Editing an antibody Fv against a cupin type-2 domain-containing protein

The target is a cupin type-2 domain-containing protein from Diphyllobothriidae, possibly a single domain of it.

Target sequence: MWYVCANHKLFQLKCVLKTCPEVFNDEEARAAHSLSQHGIDIQEDVLARIPSLFQGYSCIPYTFNPGMVFGEHSHNVDKKDVVVSGELEFTMYGETVVLKDGDTLVVPKGVRHAAKVVGSRPVEFFDATKN

Starting Fv, numbered sequentially along each chain: VH: QVQLQQSGTELMRPGASVKISCKAFGYIEPGDKINWMKQRPGQGLDWIGYIDLYSGEITNNRKFKGKATLTVDRSSSTAYMELSSLTSEDSAVYYCARSPPGGNGLDYWGQGTLVTVSA VL: DIVLTQSPTYLAVSLGQRATISCRASESLSRKVGSALHWYQQKPGQPPKLLIYRASYLQSGIPARFSGSGSRTDFTLTINPVETDDVATYYCQQSLKTPWTFGSGTKLEIK

Co-folded model of the target and the binder:
Amino acid sequence: MWYVCANHKLFQLKCVLKTCPEVFNDEEARAAHSLSQHGIDIQEDVLARIPSLFQGYSCIPYTFNPGMVFGEHSHNVDKKDVVVSGELEFTMYGETVVLKDGDTLVVPKGVRHAAKVVGSRPVEFFDATKN
Amino acid sequence: QVQLQQSGTELMRPGASVKISCKAFGYIEPGDKINWMKQRPGQGLDWIGYIDLYSGEITNNRKFKGKATLTVDRSSSTAYMELSSLTSEDSAVYYCARSPPGGNGLDYWGQGTLVTVSA
Amino acid sequence: DIVLTQSPTYLAVSLGQRATISCRASESLSRKVGSALHWYQQKPGQPPKLLIYRASYLQSGIPARFSGSGSRTDFTLTINPVETDDVATYYCQQSLKTPWTFGSGTKLEIK
């Protein structure tokens, strides 16, 4: 089983704090709300949770520059990814989404997918392979 | 997995040009770059620049602008570096090395190409 | 250009002891995830070999007696315990800003 993070599927992003009902139309507004109202820096929170999110996985950090394109391909291993910072356009199962700060995804082995760094910031992310 | 094979030793005269090859074997991913380094005997490493194997996009060290020209033949997965107007200061071992996208260093290196410039 | 200053230039250690090599950058090498600082080993007559990437990540196939630490401008490569196979020159390298630059190197010898 896999899933794409759905917090942006309806053109709205949910607050990172589960008990907060606020939604946002862009990541900048969400990040500002998280910090000002909850004292949560989303990028630091994601970084602090990496050990627990991927327990039993080998995580490797990557930085991809704006404009980087990864054409359609697949892997022979299952992967989990988390975007720490930046905007990653991801295409899989005929669907295209933009993953942003804190979004995670599962890419099953053999499934074809493509990705592209969009926006002006580099994408900083972890790629995890199960041990 | 990836192996980089460089062309052999070059014995050159001042004022000539030389073209060094770096052929990649194995799986090459979009965004892989071939980097070139200069190392004179007993000295450290100078980064010359890199070229993207897919797009041919180049980033050069200004120190080598006008000296080194980087090209790629995508169909053969071969990167080239041409050194022009050779002088004795260009006598060195030149390495190619891969940097995959993602910022995790130079993971595979060629064996080096010795260039000797003498009158 | 980012300058990397290595110390010491020359290091002689006994077998089984700890070796510590320093690399200092003229500006911060921090990224959101780790640092853009890498360590290489170069044995005589061979190309450099990647040991450590992003300051502290061990490259596949490198013995666990190699480790890296540090952040921002100050970085350390540690070899513990030192073995005869470790006779080499060690370089740090930054990939934060082009031109990419190397430290001047640290030569390790066995007493």

All structures and binding outcomes here are computed predictions, untested by experiment.

Trial 1. The edits are heavy-chain p.Leu106Met, at a CDR-H3 position with no stable target contact, and light-chain p.Arg31Gly in CDR-L1, where arginine lies against target Thr63 and forms a salt bridge with Glu124. Annotation for the binder: the pair is predicted to make it bind better, and becomes the parent sequence. Met106 makes no stable contact, and Gly31 only grazes Glu124. However, light-chain Lys32 gains a backbone hydrogen bond to target Glu124, and light-chain Val33 adds packing against Glu124 and Phe125. Glycine may let the loop settle against this strand, though neither edit is tested alone.

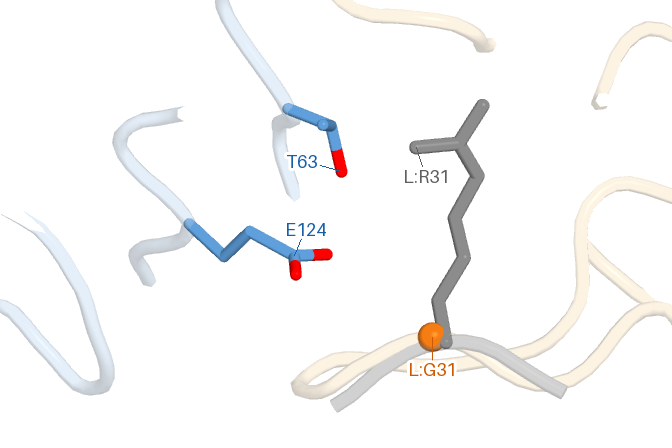
Light-chain p.Arg31Gly beside target Thr63 and Glu124, with the old side chain gray, the new one orange and target residues blue. Each close-up shows one of several predicted models, with close polar atoms joined by dashes; some don't hold up in repeat predictions, and the text doesn't count them.

Trial 2. Light-chain p.Gly31Ser and p.Lys32Ala alter CDR-L1. Gly31 brushes target Glu124, while Lys32 hydrogen-bonds to Gln43 and, through backbone, Glu124, packing against both and Ser85. Quick pass on the pair: it seems to hurt predicted binding badly, so the parent sequence stays. No reliable pose emerges. Alanine probably cannot reach the Gln43 helix, and serine may restrict the loop.

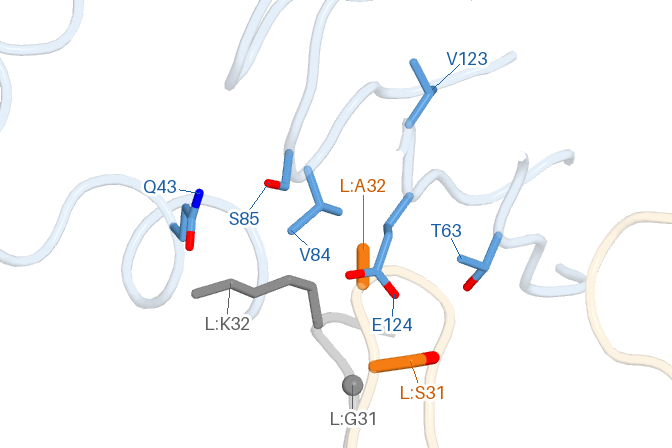
Light-chain p.Gly31Ser and p.Lys32Ala, overlaid on the earlier pose near target Gln43, Ser85 and Glu124.

Trial 3. Light-chain p.Gly31Asn alone replaces the glycine grazing target Glu124. With this edit, the modelled binder holds the target less firmly, and the parent sequence stands. Asn31 packs against Glu124, but light-chain Lys32 loses its backbone hydrogen bond there. That bond is also absent with Arg31, suggesting that a side chain here disturbs the neighboring backbone.

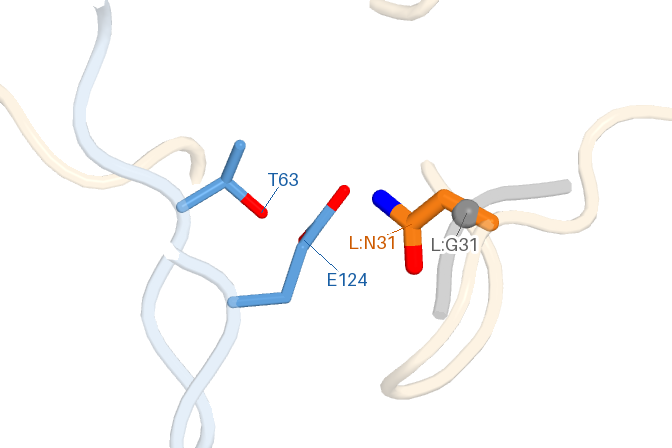
Light-chain p.Gly31Asn with target Thr63 and Glu124.

Trial 4. Heavy-chain p.Pro101Ser and p.Gly102Lys change CDR-H3, where proline rests on target Phe64 and Met68 and glycine shares a backbone-to-backbone hydrogen bond with Thr63. Annotation: the pair makes predicted binding far worse, and is dropped. The complex cannot be placed with confidence. Serine offers less nonpolar surface, and lysine may crowd the close backbone approach; either could be responsible.

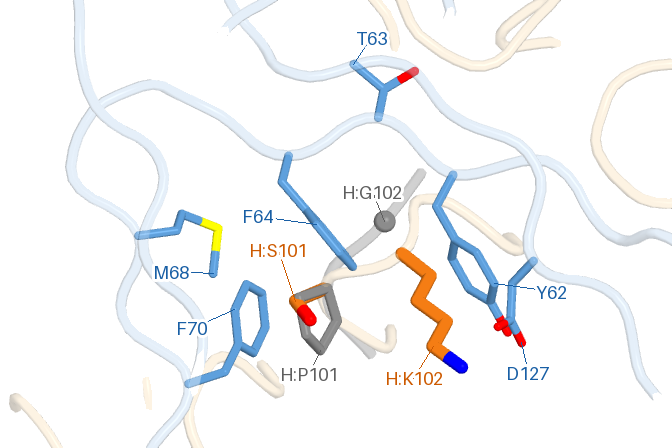
Heavy-chain p.Pro101Ser and p.Gly102Lys, overlaid on the earlier pose near target Thr63, Phe64 and Met68.

Trial 5. The edits are light-chain p.Val33Leu and p.Arg54Leu. Val33 sits among target Pro61, Val84, Glu124, Phe125 and Phe126; Arg54, in CDR-L2, lies against Pro61 and hydrogen-bonds to Thr63. A quick pass predicts serious harm to binding, leaving the parent sequence in place. The pose is uncertain. Leucine may fit the valine site poorly, and at position 54 its side chain cannot hydrogen-bond.

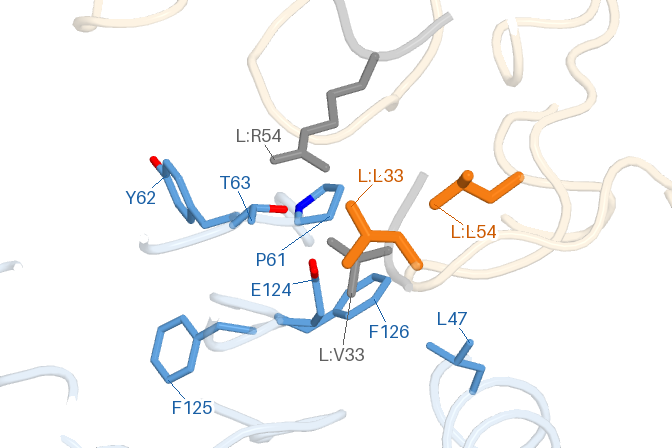
Light-chain p.Val33Leu and p.Arg54Leu with target Pro61, Thr63 and Phe126.

Trial 6. Heavy-chain p.Pro101Asp replaces the proline on target Phe64 and Met68, and light-chain p.Val33Thr replaces the valine among Pro61, Val84 and Phe126. With both, the binder is expected to hold the target much less firmly, and neither is kept. No dependable pose results. Each edit brings polar atoms to a largely nonpolar patch, where shedding water would probably be costly.

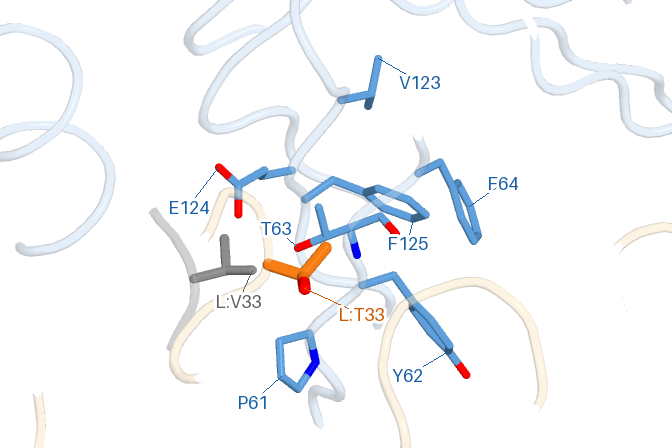
Light-chain p.Val33Thr, overlaid on the earlier pose near target Pro61, Glu124 and Phe125.

Trial 7. Heavy-chain p.Gly31Tyr changes a CDR-H1 glycine that skims target Met68, and light-chain p.Tyr53Phe changes a framework tyrosine that skims Ile60. Annotation: the pair improves predicted binding and enters the parent sequence. Tyr31 packs against Met68 and Phe70 and hydrogen-bonds to the Val69 backbone, while Phe53 settles against Ile60. Both rings plausibly suit these hydrophobic strand residues, but their separate contributions are unknown.

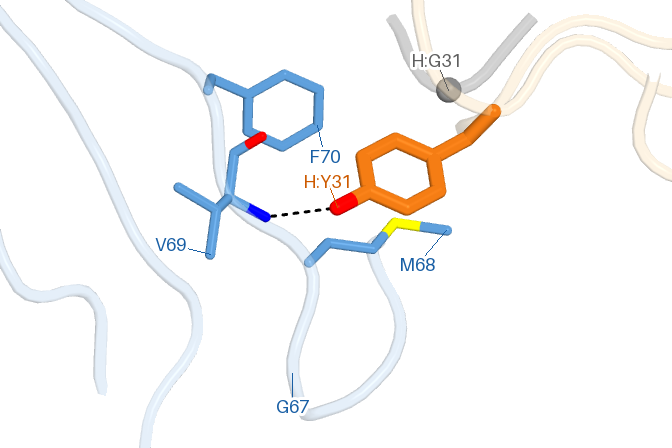
Heavy-chain p.Gly31Tyr with target Met68, Val69 and Phe70.

Trial 8. Heavy-chain p.Gly102Arg targets the glycine bonded to the target's Thr63 backbone, and light-chain p.Phe53Lys the ring on Ile60. On a quick pass, the pair seems to hurt computed binding severely, so the parent sequence is unchanged. No convincing pose is found. As in trial 4, a long side chain at 102 may obstruct backbone pairing, though a charge beside Ile60 could also contribute.

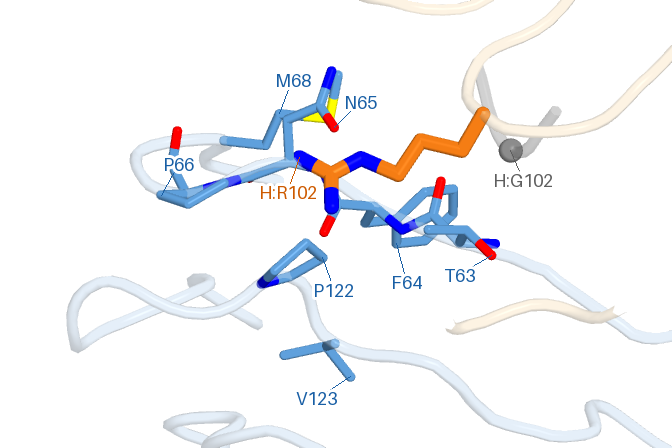
Heavy-chain p.Gly102Arg, overlaid on the earlier pose near target Thr63, Phe64 and Met68.

Trial 9. Light-chain p.Arg54Ser and p.Tyr57Met replace two CDR-L2 residues resting on target Pro61, the arginine also bonding to Thr63. With these edits, the predicted hold is far weaker, and both are discarded. The binding pose is unresolved. Serine is probably too short to replace arginine, and methionine lacks the flat aromatic face that often suits proline.

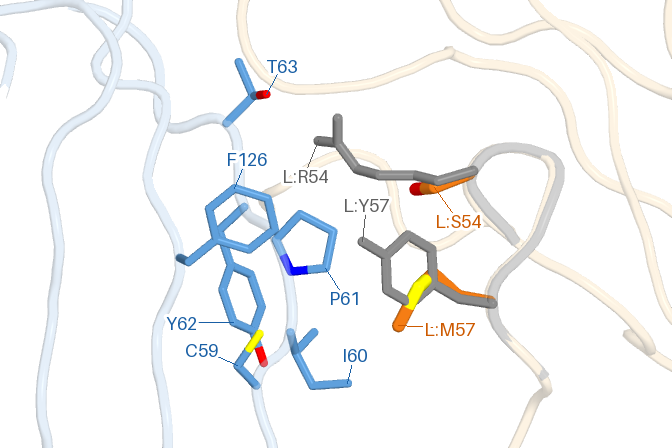
Light-chain p.Arg54Ser and p.Tyr57Met, overlaid on the earlier pose near target Pro61 and Thr63.

Trial 10. Light-chain p.Val33Trp alone changes the valine contacting target Pro61, Val84 and Glu124 through Phe126. Annotation: this edit is predicted to make binding much worse, and the parent sequence stays. There is no trustworthy pose. Tryptophan likely overfills the site. Together with the paired leucine and threonine edits, this suggests a need for both small size and nonpolar character.

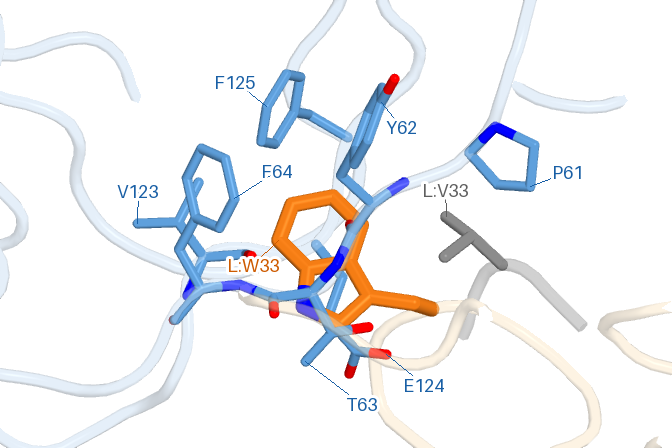
Light-chain p.Val33Trp, overlaid on the earlier pose near target Pro61, Glu124 and Phe125.

Trial 11. Heavy-chain p.Pro101Gly removes the ring on target Phe64 and Met68, and light-chain p.Lys32Leu replaces the lysine spanning Gln43, Ser85 and Glu124. Quick pass: the pair seems to hurt modelled binding, and is set aside. Gly101 only brushes Phe64, and Leu32 retains just the packing on Glu124. Lost nonpolar contact and lost hydrogen bonds could both explain the decline.

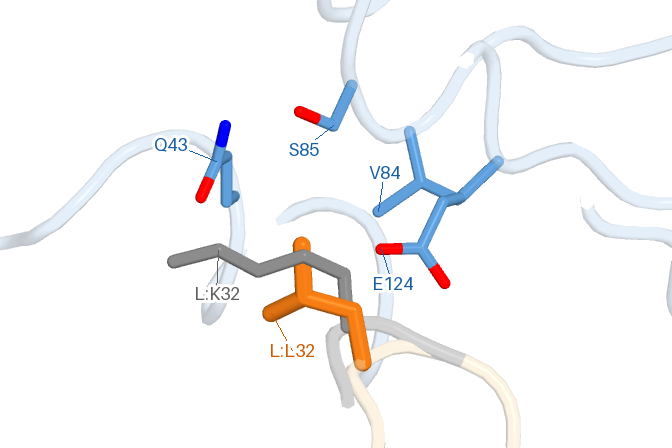
Light-chain p.Lys32Leu with target Gln43, Ser85 and Glu124.

Trial 12. Heavy-chain p.Tyr31Ile replaces the ring that lies on target Met68 and Phe70 and bonds to Val69; light-chain p.Phe53Ile replaces the ring on Ile60. With both, the binder is predicted to hold less firmly, so the parent sequence remains. Ile31 keeps only Phe70, and Ile53 scarcely reaches Ile60. Hydrophobicity alone appears insufficient, perhaps because isoleucine lacks the rings' reach and tyrosine's hydroxyl.

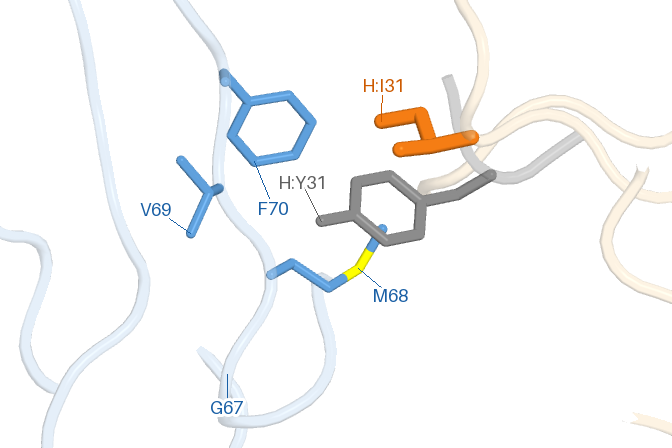
Heavy-chain p.Tyr31Ile with target Met68, Val69 and Phe70.

Trial 13. Light-chain p.Ala36Phe changes a CDR-L1 alanine with no lasting target contact. Annotation: the edit makes the binder bind better in the prediction, and joins the parent sequence. Phe36 packs against target Thr63. The ring probably fills spare room beside a residue already held by heavy-chain Gly102 and light-chain Arg54.

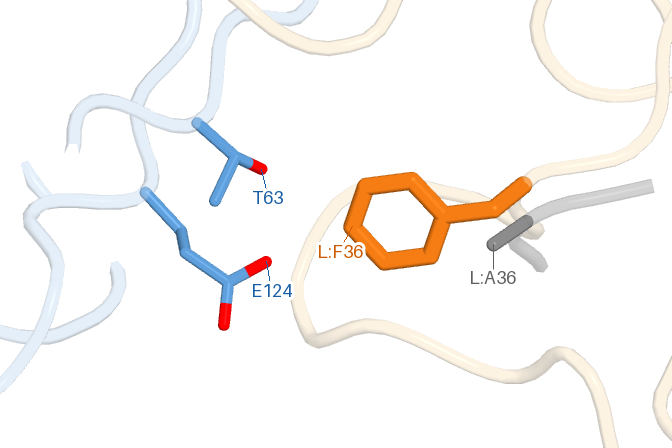
Light-chain p.Ala36Phe with target Thr63 and Glu124.

Trial 14. Heavy-chain p.Gly103Pro changes a CDR-H3 glycine grazing target Thr63, and light-chain p.Tyr57Met replaces the ring on Pro61. A quick pass predicts a large loss of binding, and neither edit is carried forward. The pose cannot be assigned reliably. Proline may distort the loop, but Met57 also appears in trial 9, so losing the aromatic contact is another candidate.

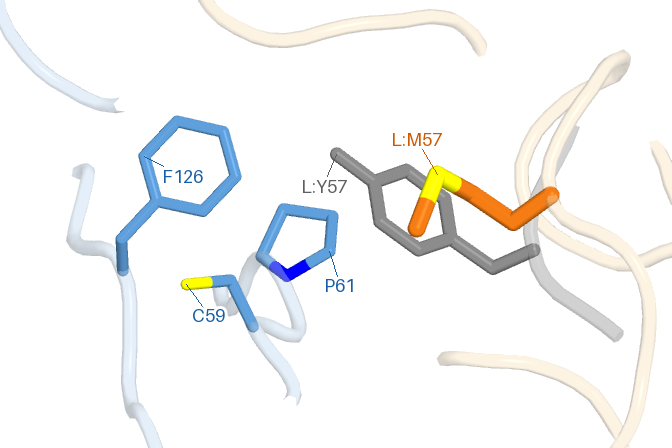
Light-chain p.Tyr57Met with target Cys59, Pro61 and Phe126.

Trial 15. Heavy-chain p.Tyr31Thr replaces the tyrosine now covering target Met68, Val69 and Phe70, and light-chain p.Lys32Arg replaces the lysine at Gln43, Ser85 and Glu124. With this pair, the computed hold is less firm, and the parent sequence stands. Arg32 reproduces lysine's contacts, whereas Thr31 keeps only Met68 and loses the Val69 hydrogen bond. The heavy-chain edit is therefore the likelier cause, though it is not isolated.

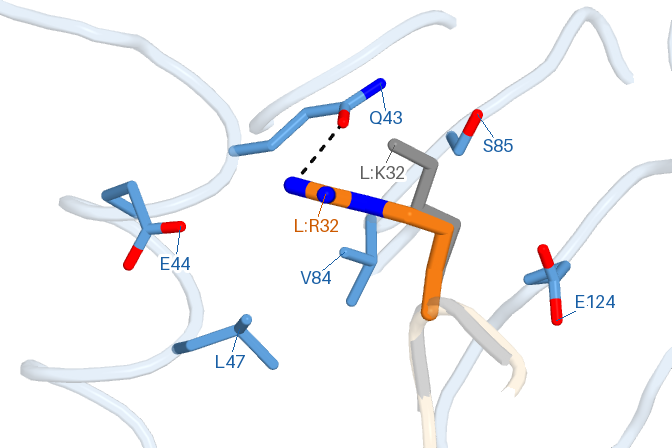
Light-chain p.Lys32Arg with target Gln43, Ser85 and Glu124.

The best design comes from trial 13, with a confidently modelled interface and far better predicted binding than the start. It carries heavy-chain p.Gly31Tyr and p.Leu106Met and light-chain p.Arg31Gly, p.Ala36Phe and p.Tyr53Phe.

Final sequence: VH: QVQLQQSGTELMRPGASVKISCKAFGYIEPYDKINWMKQRPGQGLDWIGYIDLYSGEITNNRKFKGKATLTVDRSSSTAYMELSSLTSEDSAVYYCARSPPGGNGMDYWGQGTLVTVSA VL: DIVLTQSPTYLAVSLGQRATISCRASESLSGKVGSFLHWYQQKPGQPPKLLIFRASYLQSGIPARFSGSGSRTDFTLTINPVETDDVATYYCQQSLKTPWTFGSGTKLEIK

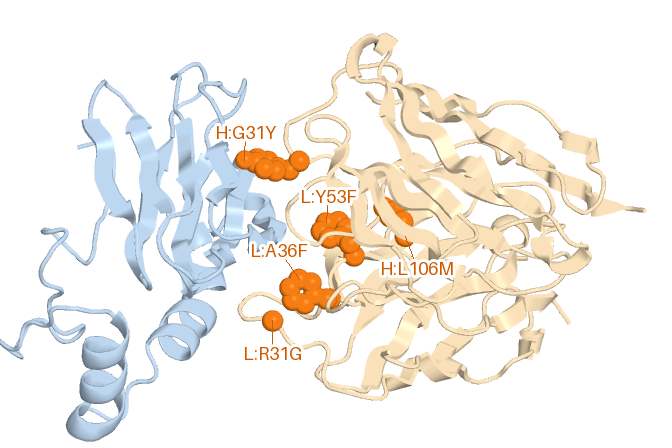
The final complex, with the target pale blue, the binder pale orange and side chains that differ from the start as orange spheres.

The predictions favor close backbone contact with the target's strands, surrounded by well-fitted nonpolar side chains. On the heavy chain, that means Tyr31 across target Met68 to Phe70, Pro101 against Phe64, Met68 and Phe70, Gly102 bonding to Thr63, and the unedited Asn104 bonding to the Pro61 backbone.

On the light chain, they favor glycine at 31, a long hydrogen-bond donor at 32 reaching target Gln43, and compact Val33 among Pro61, Val84 and Phe126. Aromatic rings suit position 36 at target Thr63, 53 at Ile60 and 57 at Pro61, with Arg54 spanning Pro61 and Thr63.

The clearest things to avoid are tryptophan at light-chain 33 and asparagine at light-chain 31. Less certainly, because the edits come in pairs, the predictions disfavor bulk or rigidity at heavy-chain 102 and 103, polar residues on the hydrophobic patches, and non-aromatic replacements for the contacting rings.